The site on this bacterial colicin E5-related ribonuclease poses a mixed chemical problem: a binder must cover valine and aromatic side chains on a set of strands while also meeting a loop rich in charged groups and exposed backbone. The binder here is a 113-residue nanobody. All structures and binding effects are model predictions, and experiments might show otherwise.

Target: MGGVTKRVTTQFEKKIEKQMGKRGWDKDSVNSTIESPHKTVSTRDTRWNSDGTRRDEPATAYIREDGHYVVRNDNDGTIVQISNLNKADWRSPFE

Starting nanobody: DVQLVESGGGLVQPGGSLRLSCAASESISSLDALAWYRQGPGEQRELVAVILSGGLTIYADSVKGRFTISRDNAKNMVYLLMSNLRPEDTAVYYCNRGRRTPWGQGTQVTVSS

Backbone model:
Amino acid sequence: MGGVTKRVTTQFEKKIEKQMGKRGWDKDSVNSTIESPHKTVSTRDTRWNSDGTRRDEPATAYIREDGHYVVRNDNDGTIVQISNLNKADWRSPFE
Amino acid sequence: DVQLVESGGGLVQPGGSLRLSCAASESISSLDALAWYRQGPGEQRELVAVILSGGLTIYADSVKGRFTISRDNAKNMVYLLMSNLRPEDTAVYYCNRGRRTPWGQGTQVTVSS
Repeated sequence: MGGVTKRVTTQFEKKIEKQMGKRGWDKDSVNSTIESPHKTVSTRDTRWNSDGTRRDEPATAYIREDGHYVVRNDNDGTIVQISNLNKADWRSPFE
Repeated sequence: DVQLVESGGGLVQPGGSLRLSCAASESISSLDALAWYRQGPGEQRELVAVILSGGLTIYADSVKGRFTISRDNAKNMVYLLMSNLRPEDTAVYYCNRGRRTPWGQGTQVTVSS
């Protein structure tokens, strides 16, 4: 029996939605990047919780051919971070 | 244009620790990504670690669990804390904001038995 890939629904919190507008993303472009990335890299969601504890959850960076990216928490689908598409002098740190 | 200057390299024995510093000439709080790269003798430059503006970190498999990248926005500094060093970590280490030329002079790390 083959494994079933865990399905998560992408979640957009208020802070990320505000950043998306400032950084040139919308929900369609985020979803497209997650569905068809140039490459992915495993990372961790280490954001601090309000109670002073630190998260340590699996997350994925979904990277476009131009090196712009979306980071999503693998467990709950929360968008953790997005790059800034409006940066005129963007240069990918990834090889 | 942000200038990045590497420092903190040195000679260290296997199993030792060392912290590299990268001083920025301007505020780094708005930069999307800051990274450490290294180039060993006769090798191509390779990505070691990335810290993204949200504080997320990505590491090369060869250093995962041993190296920690961090940033201090108030001081305009990026750090690479290297632990459990091995001879193969010997390289010139470079800090960069996305593989931009020109590269800095780097800082030499030598791990010798």

Residues are numbered sequentially along each chain, not by an antibody scheme. At the start, the binder's CDR2 lies against the target's strands, while CDR1, CDR3 and framework residue Y37 meet the target's C-terminal loop. Each mutant is made from the best design so far and compared with it.

The first mutant carries L52->I in CDR2, where the leucine rests on target Y69. The change is predicted to make the nanobody bind worse. Isoleucine keeps Y69 and adds target Q81, but binder A33 loses target P93, and binder R100 nears the like charge of target R91. Branching next to the backbone may shift how the loops sit. Leucine stays.

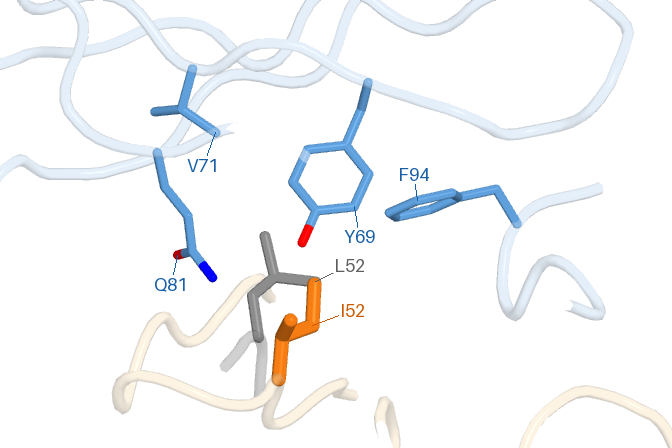
L52->I near target Y69, V71, Q81 and F94, with the old side chain in gray, the new one in orange and target residues in blue. These views use one predicted model apiece and draw its polar contacts as dashes; only those that persist from model to model count as bonds in the text.

G98->S alters a CDR3 glycine that only grazes target R91, S92 and P93. After this change, the binder is expected to bind as before. Serine hydrogen-bonds with R91 and lies against R91 and P93, and binder R99 gains a bond to the backbone of target E95. These gains may only repay the cost of burying a hydroxyl, and the change is not kept.

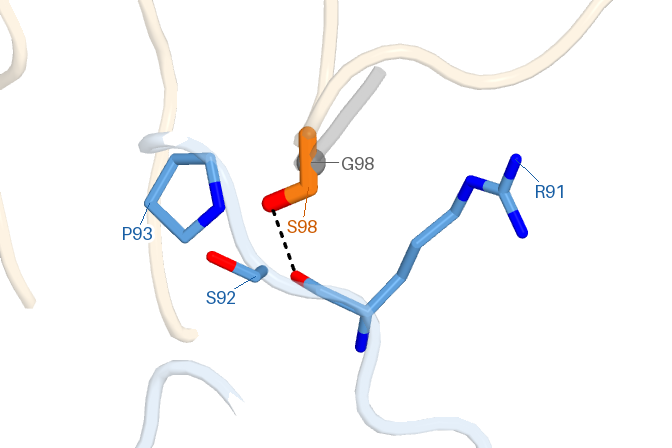
G98->S beside target R91, S92 and P93.

S53->D replaces a CDR2 serine that hydrogen-bonds to target Q81. Predicted binding is better than that of the starting design. Aspartate preserves the bond and adds a salt bridge to R23 on a target helix, while binder L52 gains contact with Q81. The new charge pair is the likely benefit, and D53 is carried forward.

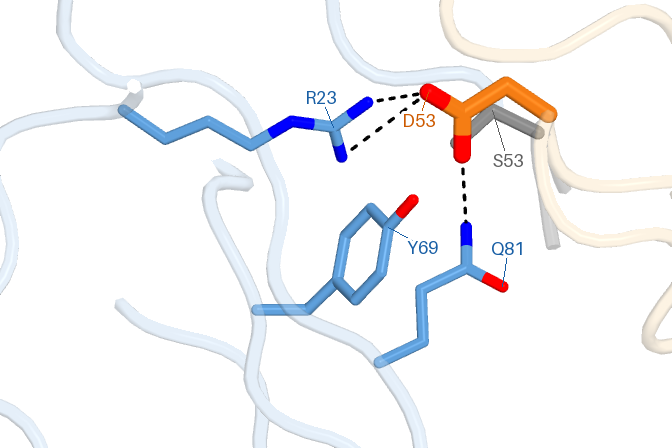
S53->D with target R23, Y69 and Q81.

T57->P falls on a CDR2 residue whose backbone hydrogen-bonds to target T43. Modelled binding afterward is about the same. The bond survives, presumably through the carbonyl, since proline has no amide hydrogen to donate. The side chain seems to matter little, and threonine is retained.

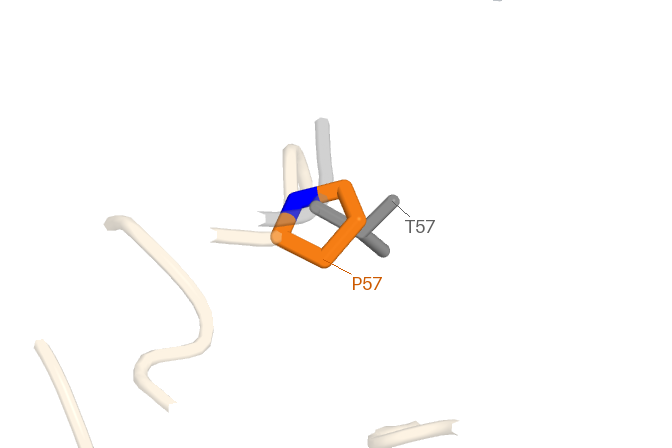
T57->P, with no target residue close enough to be drawn.

G54->I adds a side chain where CDR2 makes a backbone hydrogen bond to target Q81. Once it is introduced, the nanobody becomes a weaker binder in the prediction. Isoleucine touches Q81, but the hydrogen bond is gone. This turn may need a backbone shape that glycine adopts most easily, and G54 stays.

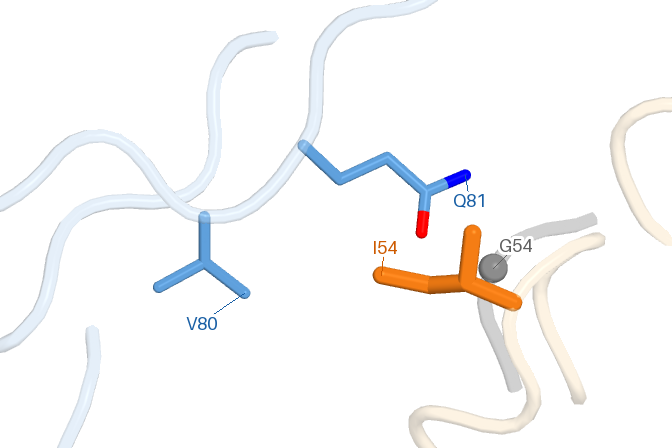
G54->I next to target V80 and Q81.

G98->T returns to the glycine that skims target R91 through P93. Against the best design so far, this mutant loses heavily on predicted affinity and is dropped. Threonine presses on P93 without forming serine's hydrogen bonds, and binder R99 loses its own contact with P93. The space apparently admits serine but not an extra methyl group.

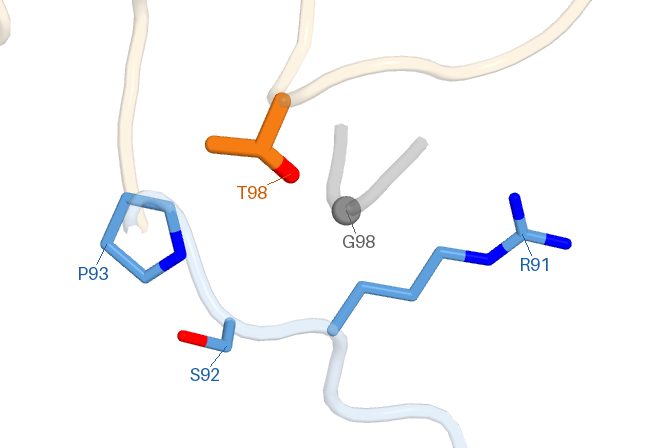
G98->T beside target R91, S92 and P93.

The next mutant combines A35->L, G54->D and R100->K. Binder A35 is at the edge of target P93, G54 bonds to target Q81, and R100 bonds to the backbone of target D89 and lies along R91. Together the changes are predicted to make binding far worse. The model finds no reliable placement for the binder, so no new contacts can be read and no single change blamed. None is kept.

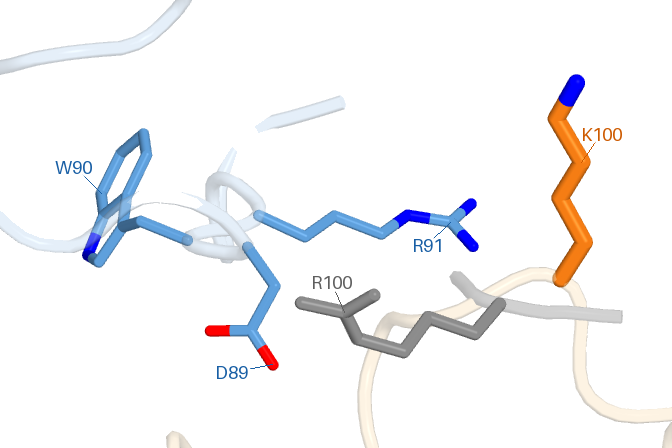
R100->K with target D89, W90 and R91.

L56->I changes a CDR2 leucine that covers target D45, V71, V80 and Q81. The resulting binder is expected to bind tighter. Isoleucine sits on T43, V71 and Q81, giving up D45 and V80. Binder D32 trades contact with target W90 for a salt bridge to K87, and binder D53 settles against Q81. A better shape match to the strands may explain the gain, and I56 is carried forward.

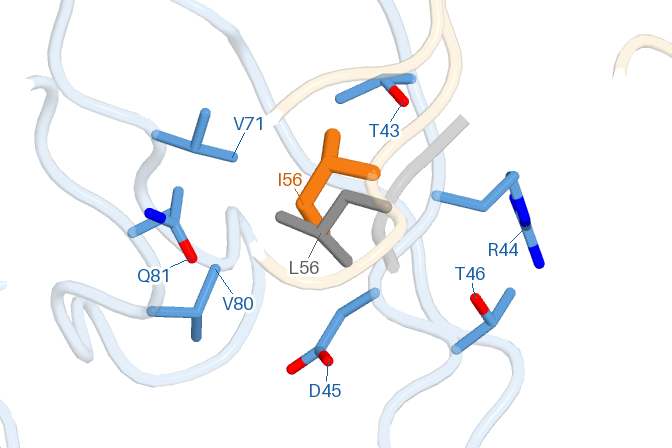
L56->I among target T43, D45, V71, V80 and Q81.

D32->F, T57->G and R99->H come together. Binder D32 pairs with target K87, T57 bonds to target T43, and R99 spans target P93, F94 and E95 while bonding to the F94 backbone. Predicted binding is far worse than that of the best design so far. F32 contacts target N84, K87 and W90 without the salt bridge, and G57 keeps the T43 bond. H99 bonds to target R91 and touches E95 but leaves P93 and F94. The lost charge pair and lost ring contacts could both contribute, and the set is discarded.

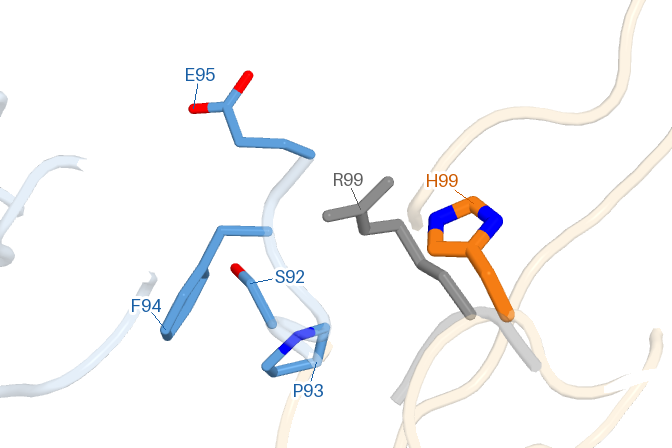
R99->H along target S92, P93, F94 and E95.

Another mutant joins V50->I, G55->P and G98->F. Binder V50 rests on target P93, G55 has no lasting contact, and G98 lies just off the target's loop. Computed binding is much weaker, and the set is dropped. The binding geometry is too uncertain to interpret. Crowding by F98 would agree with the threonine result, but the other changes could also be responsible.

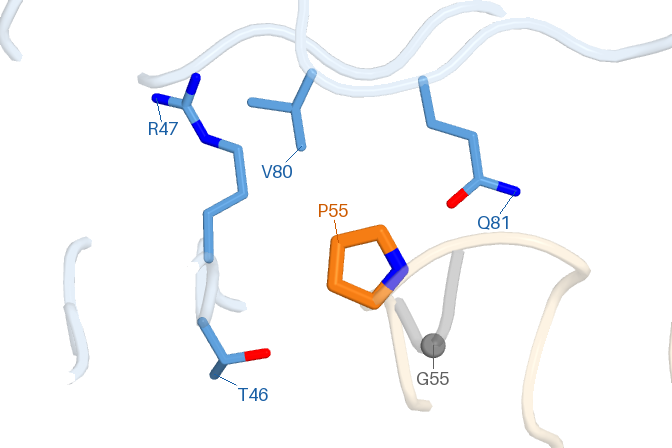
G55->P near target T46, R47, V80 and Q81.

A33->D, L52->Y and I56->F alter residues that touch target P93, target Y69, and target T43, V71 and Q81, respectively. With all three introduced, the nanobody is predicted to become a much weaker binder. D33 scarcely reaches P93, Y52 stays on Y69, and F56 keeps T43 and V71 but loses Q81. A charge beside the proline ring or excess bulk over the strands might be at fault, and none of the changes is kept.

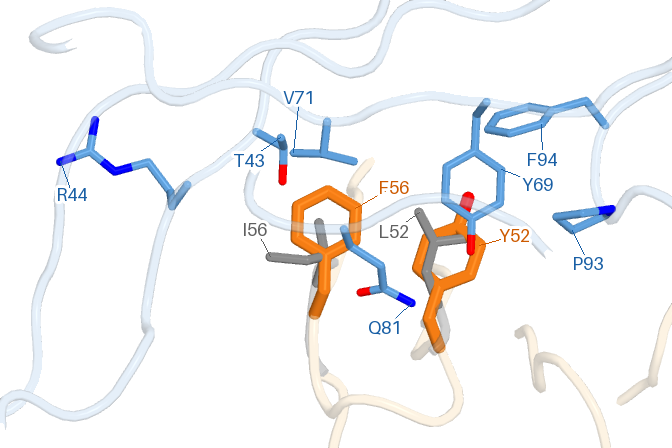
I56->F and L52->Y with target T43, Y69, V71, Q81 and F94.

T101->S trims a CDR3 residue with no consistent target contact. Against the best design so far, it loses on predicted affinity. Serine gains a hydrogen bond to target R91, and CDR1 gains contacts with target K87 and W90. However, binder R99 loses its contact with target P93 and its bond to F94. The threonine methyl may help shape CDR3, and T101 stays.

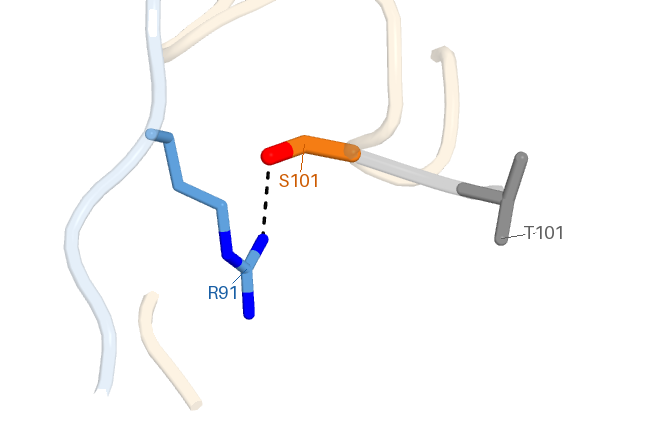
T101->S beside target R91.

L52->F puts an aromatic ring in place of the leucine on target Y69. The change is predicted to make the nanobody bind worse. Phenylalanine reaches target Q81 and F94 as well, but binder D32 loses its salt bridge to target K87, and binder D53 no longer lies against Q81. As with isoleucine, wider contact seems to come at the neighbours' expense, so leucine remains.

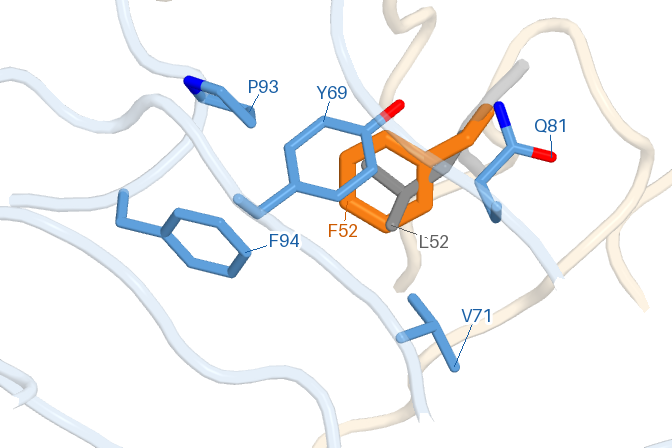
L52->F among target Y69, V71, Q81, P93 and F94.

G54->L revisits the CDR2 glycine, which now only brushes target Q81. After this change, the binder is expected to bind more loosely. Leucine contacts Q81, while binder R99 loses its bond to the target F94 backbone. The local contacts do not explain the decline, but it again suggests a turn that prefers glycine, which is retained.

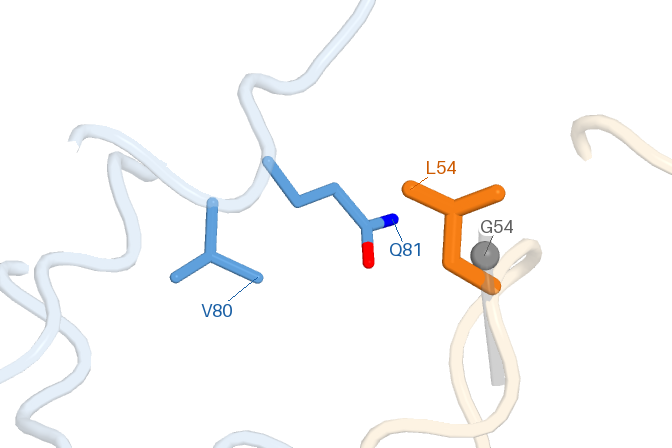
G54->L next to target V80 and Q81.

D32->S, D53->S and T57->E are made together. Binder D32 pairs with target K87, D53 pairs with target R23 and bonds to Q81, and T57 bonds to target T43. Modelled binding is worse than that of the best design so far. Both serines make only glancing contact, while E57 keeps the backbone bond. Losing the salt bridges is a plausible cause, consistent with the earlier gain from D53, and the set is dropped.

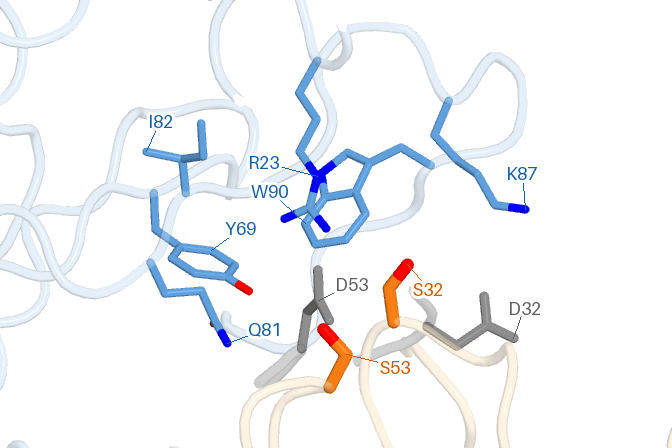
D53->S and D32->S with target R23, Y69, Q81, K87 and W90.

L31->I changes a CDR1 residue lying just off target R23, N84 and K87. Predicted binding afterward is weaker. Isoleucine makes no steady contact, and although CDR2 gains contacts with target V80 and Q81, binder D32 loses its salt bridge to K87. Leucine may help position its neighbour, and it stays.

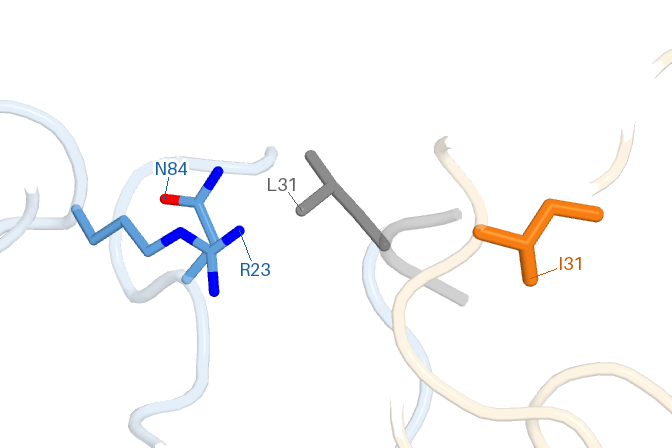
L31->I near target R23 and N84.

R99->A shortens the CDR3 side chain that runs along target P93, F94 and E95. Once it is introduced, the nanobody is expected to be a far weaker binder. Alanine touches E95 and makes a backbone bond with target S92, but leaves P93 and F94, and binder R100 loses its bond to target D89. Covering those rings appears important, and the change is not kept.

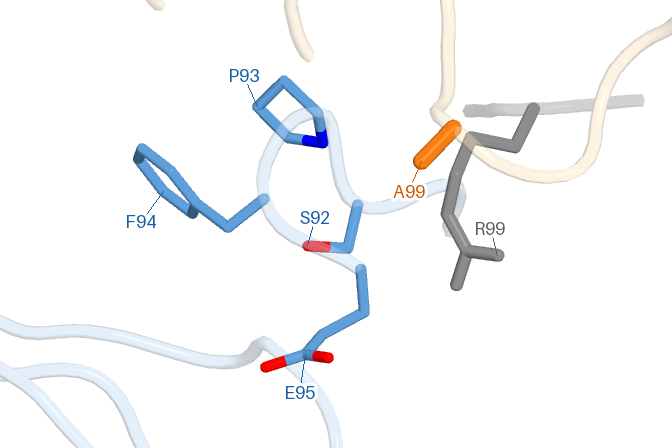
R99->A along target S92, P93, F94 and E95.

A33->S, G55->D and R99->P are combined. Binder A33 rests on target P93, G55 has no steady contact, and R99 covers target P93 through E95. Against the best design so far, this mutant wins on predicted affinity, and all three changes are kept. S33 only grazes the target, and D55 makes no lasting contact. P99 covers P93, F94 and E95, as alanine and histidine did not, though it cannot donate a bond to F94. Binder D32 moves from target K87 to a hydrogen bond with Y69, and binder R97 takes over R100's bond to the target D89 backbone. Proline may stiffen CDR3 while preserving its packing, but no mutant separates the three changes.

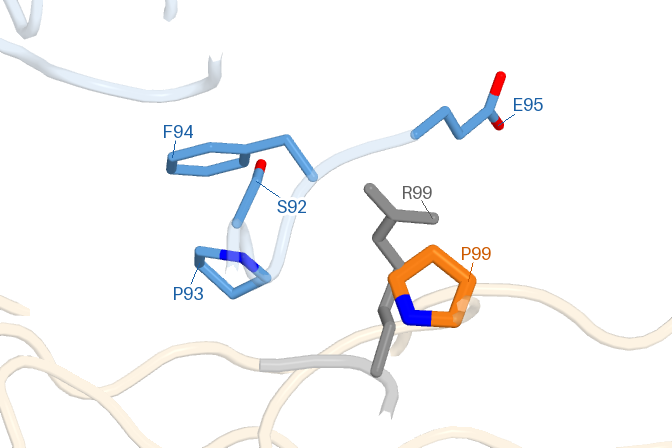
R99->P along target S92, P93, F94 and E95.

This last mutant is the best design overall, carrying A33->S, S53->D, G55->D, L56->I and R99->P. Its interface is modelled with confidence, and it is predicted to bind far better than the start.

Final nanobody: DVQLVESGGGLVQPGGSLRLSCAASESISSLDSLAWYRQGPGEQRELVAVILDGDITIYADSVKGRFTISRDNAKNMVYLLMSNLRPEDTAVYYCNRGPRTPWGQGTQVTVSS

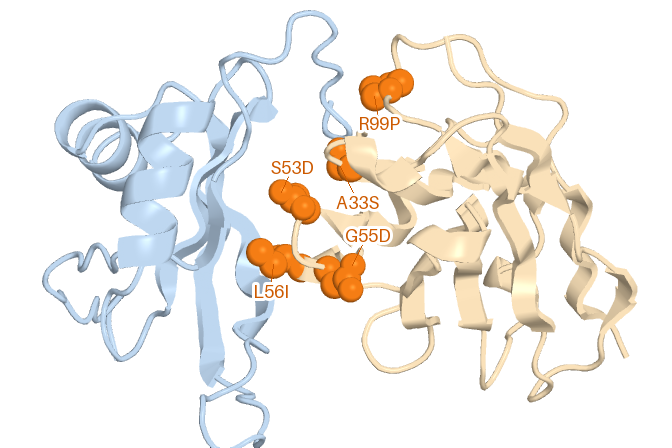
The whole final complex, with the target in pale blue, the binder in pale orange and side chains that differ from the start as orange spheres.

On the target's strands, the predictions favor moderately sized aliphatic side chains from the binder: L52 on Y69, I56 on T43, V71 and Q81, and I58 on V41 and F94. Beside them, they favor aspartate at binder position 53, pairing with target R23 and engaging Q81. Binder position 57 contributes through its backbone and tolerates proline.

On the target's loop, the favored design surrounds P93 with binder V50, a hydrogen bond from Y37, and a residue at 99 that covers both P93 and F94, as arginine and proline do. Binder R97 pairs with target D89, and D32 finds a polar partner in target K87 or Y69. The predictions argue against bulky side chains at binder position 54, anything larger than serine at 98, alanine at 99, and replacing L31, L52 or T101, even with the close relatives tried. Added contacts alone are a poor guide here, since they often come with losses elsewhere in the interface.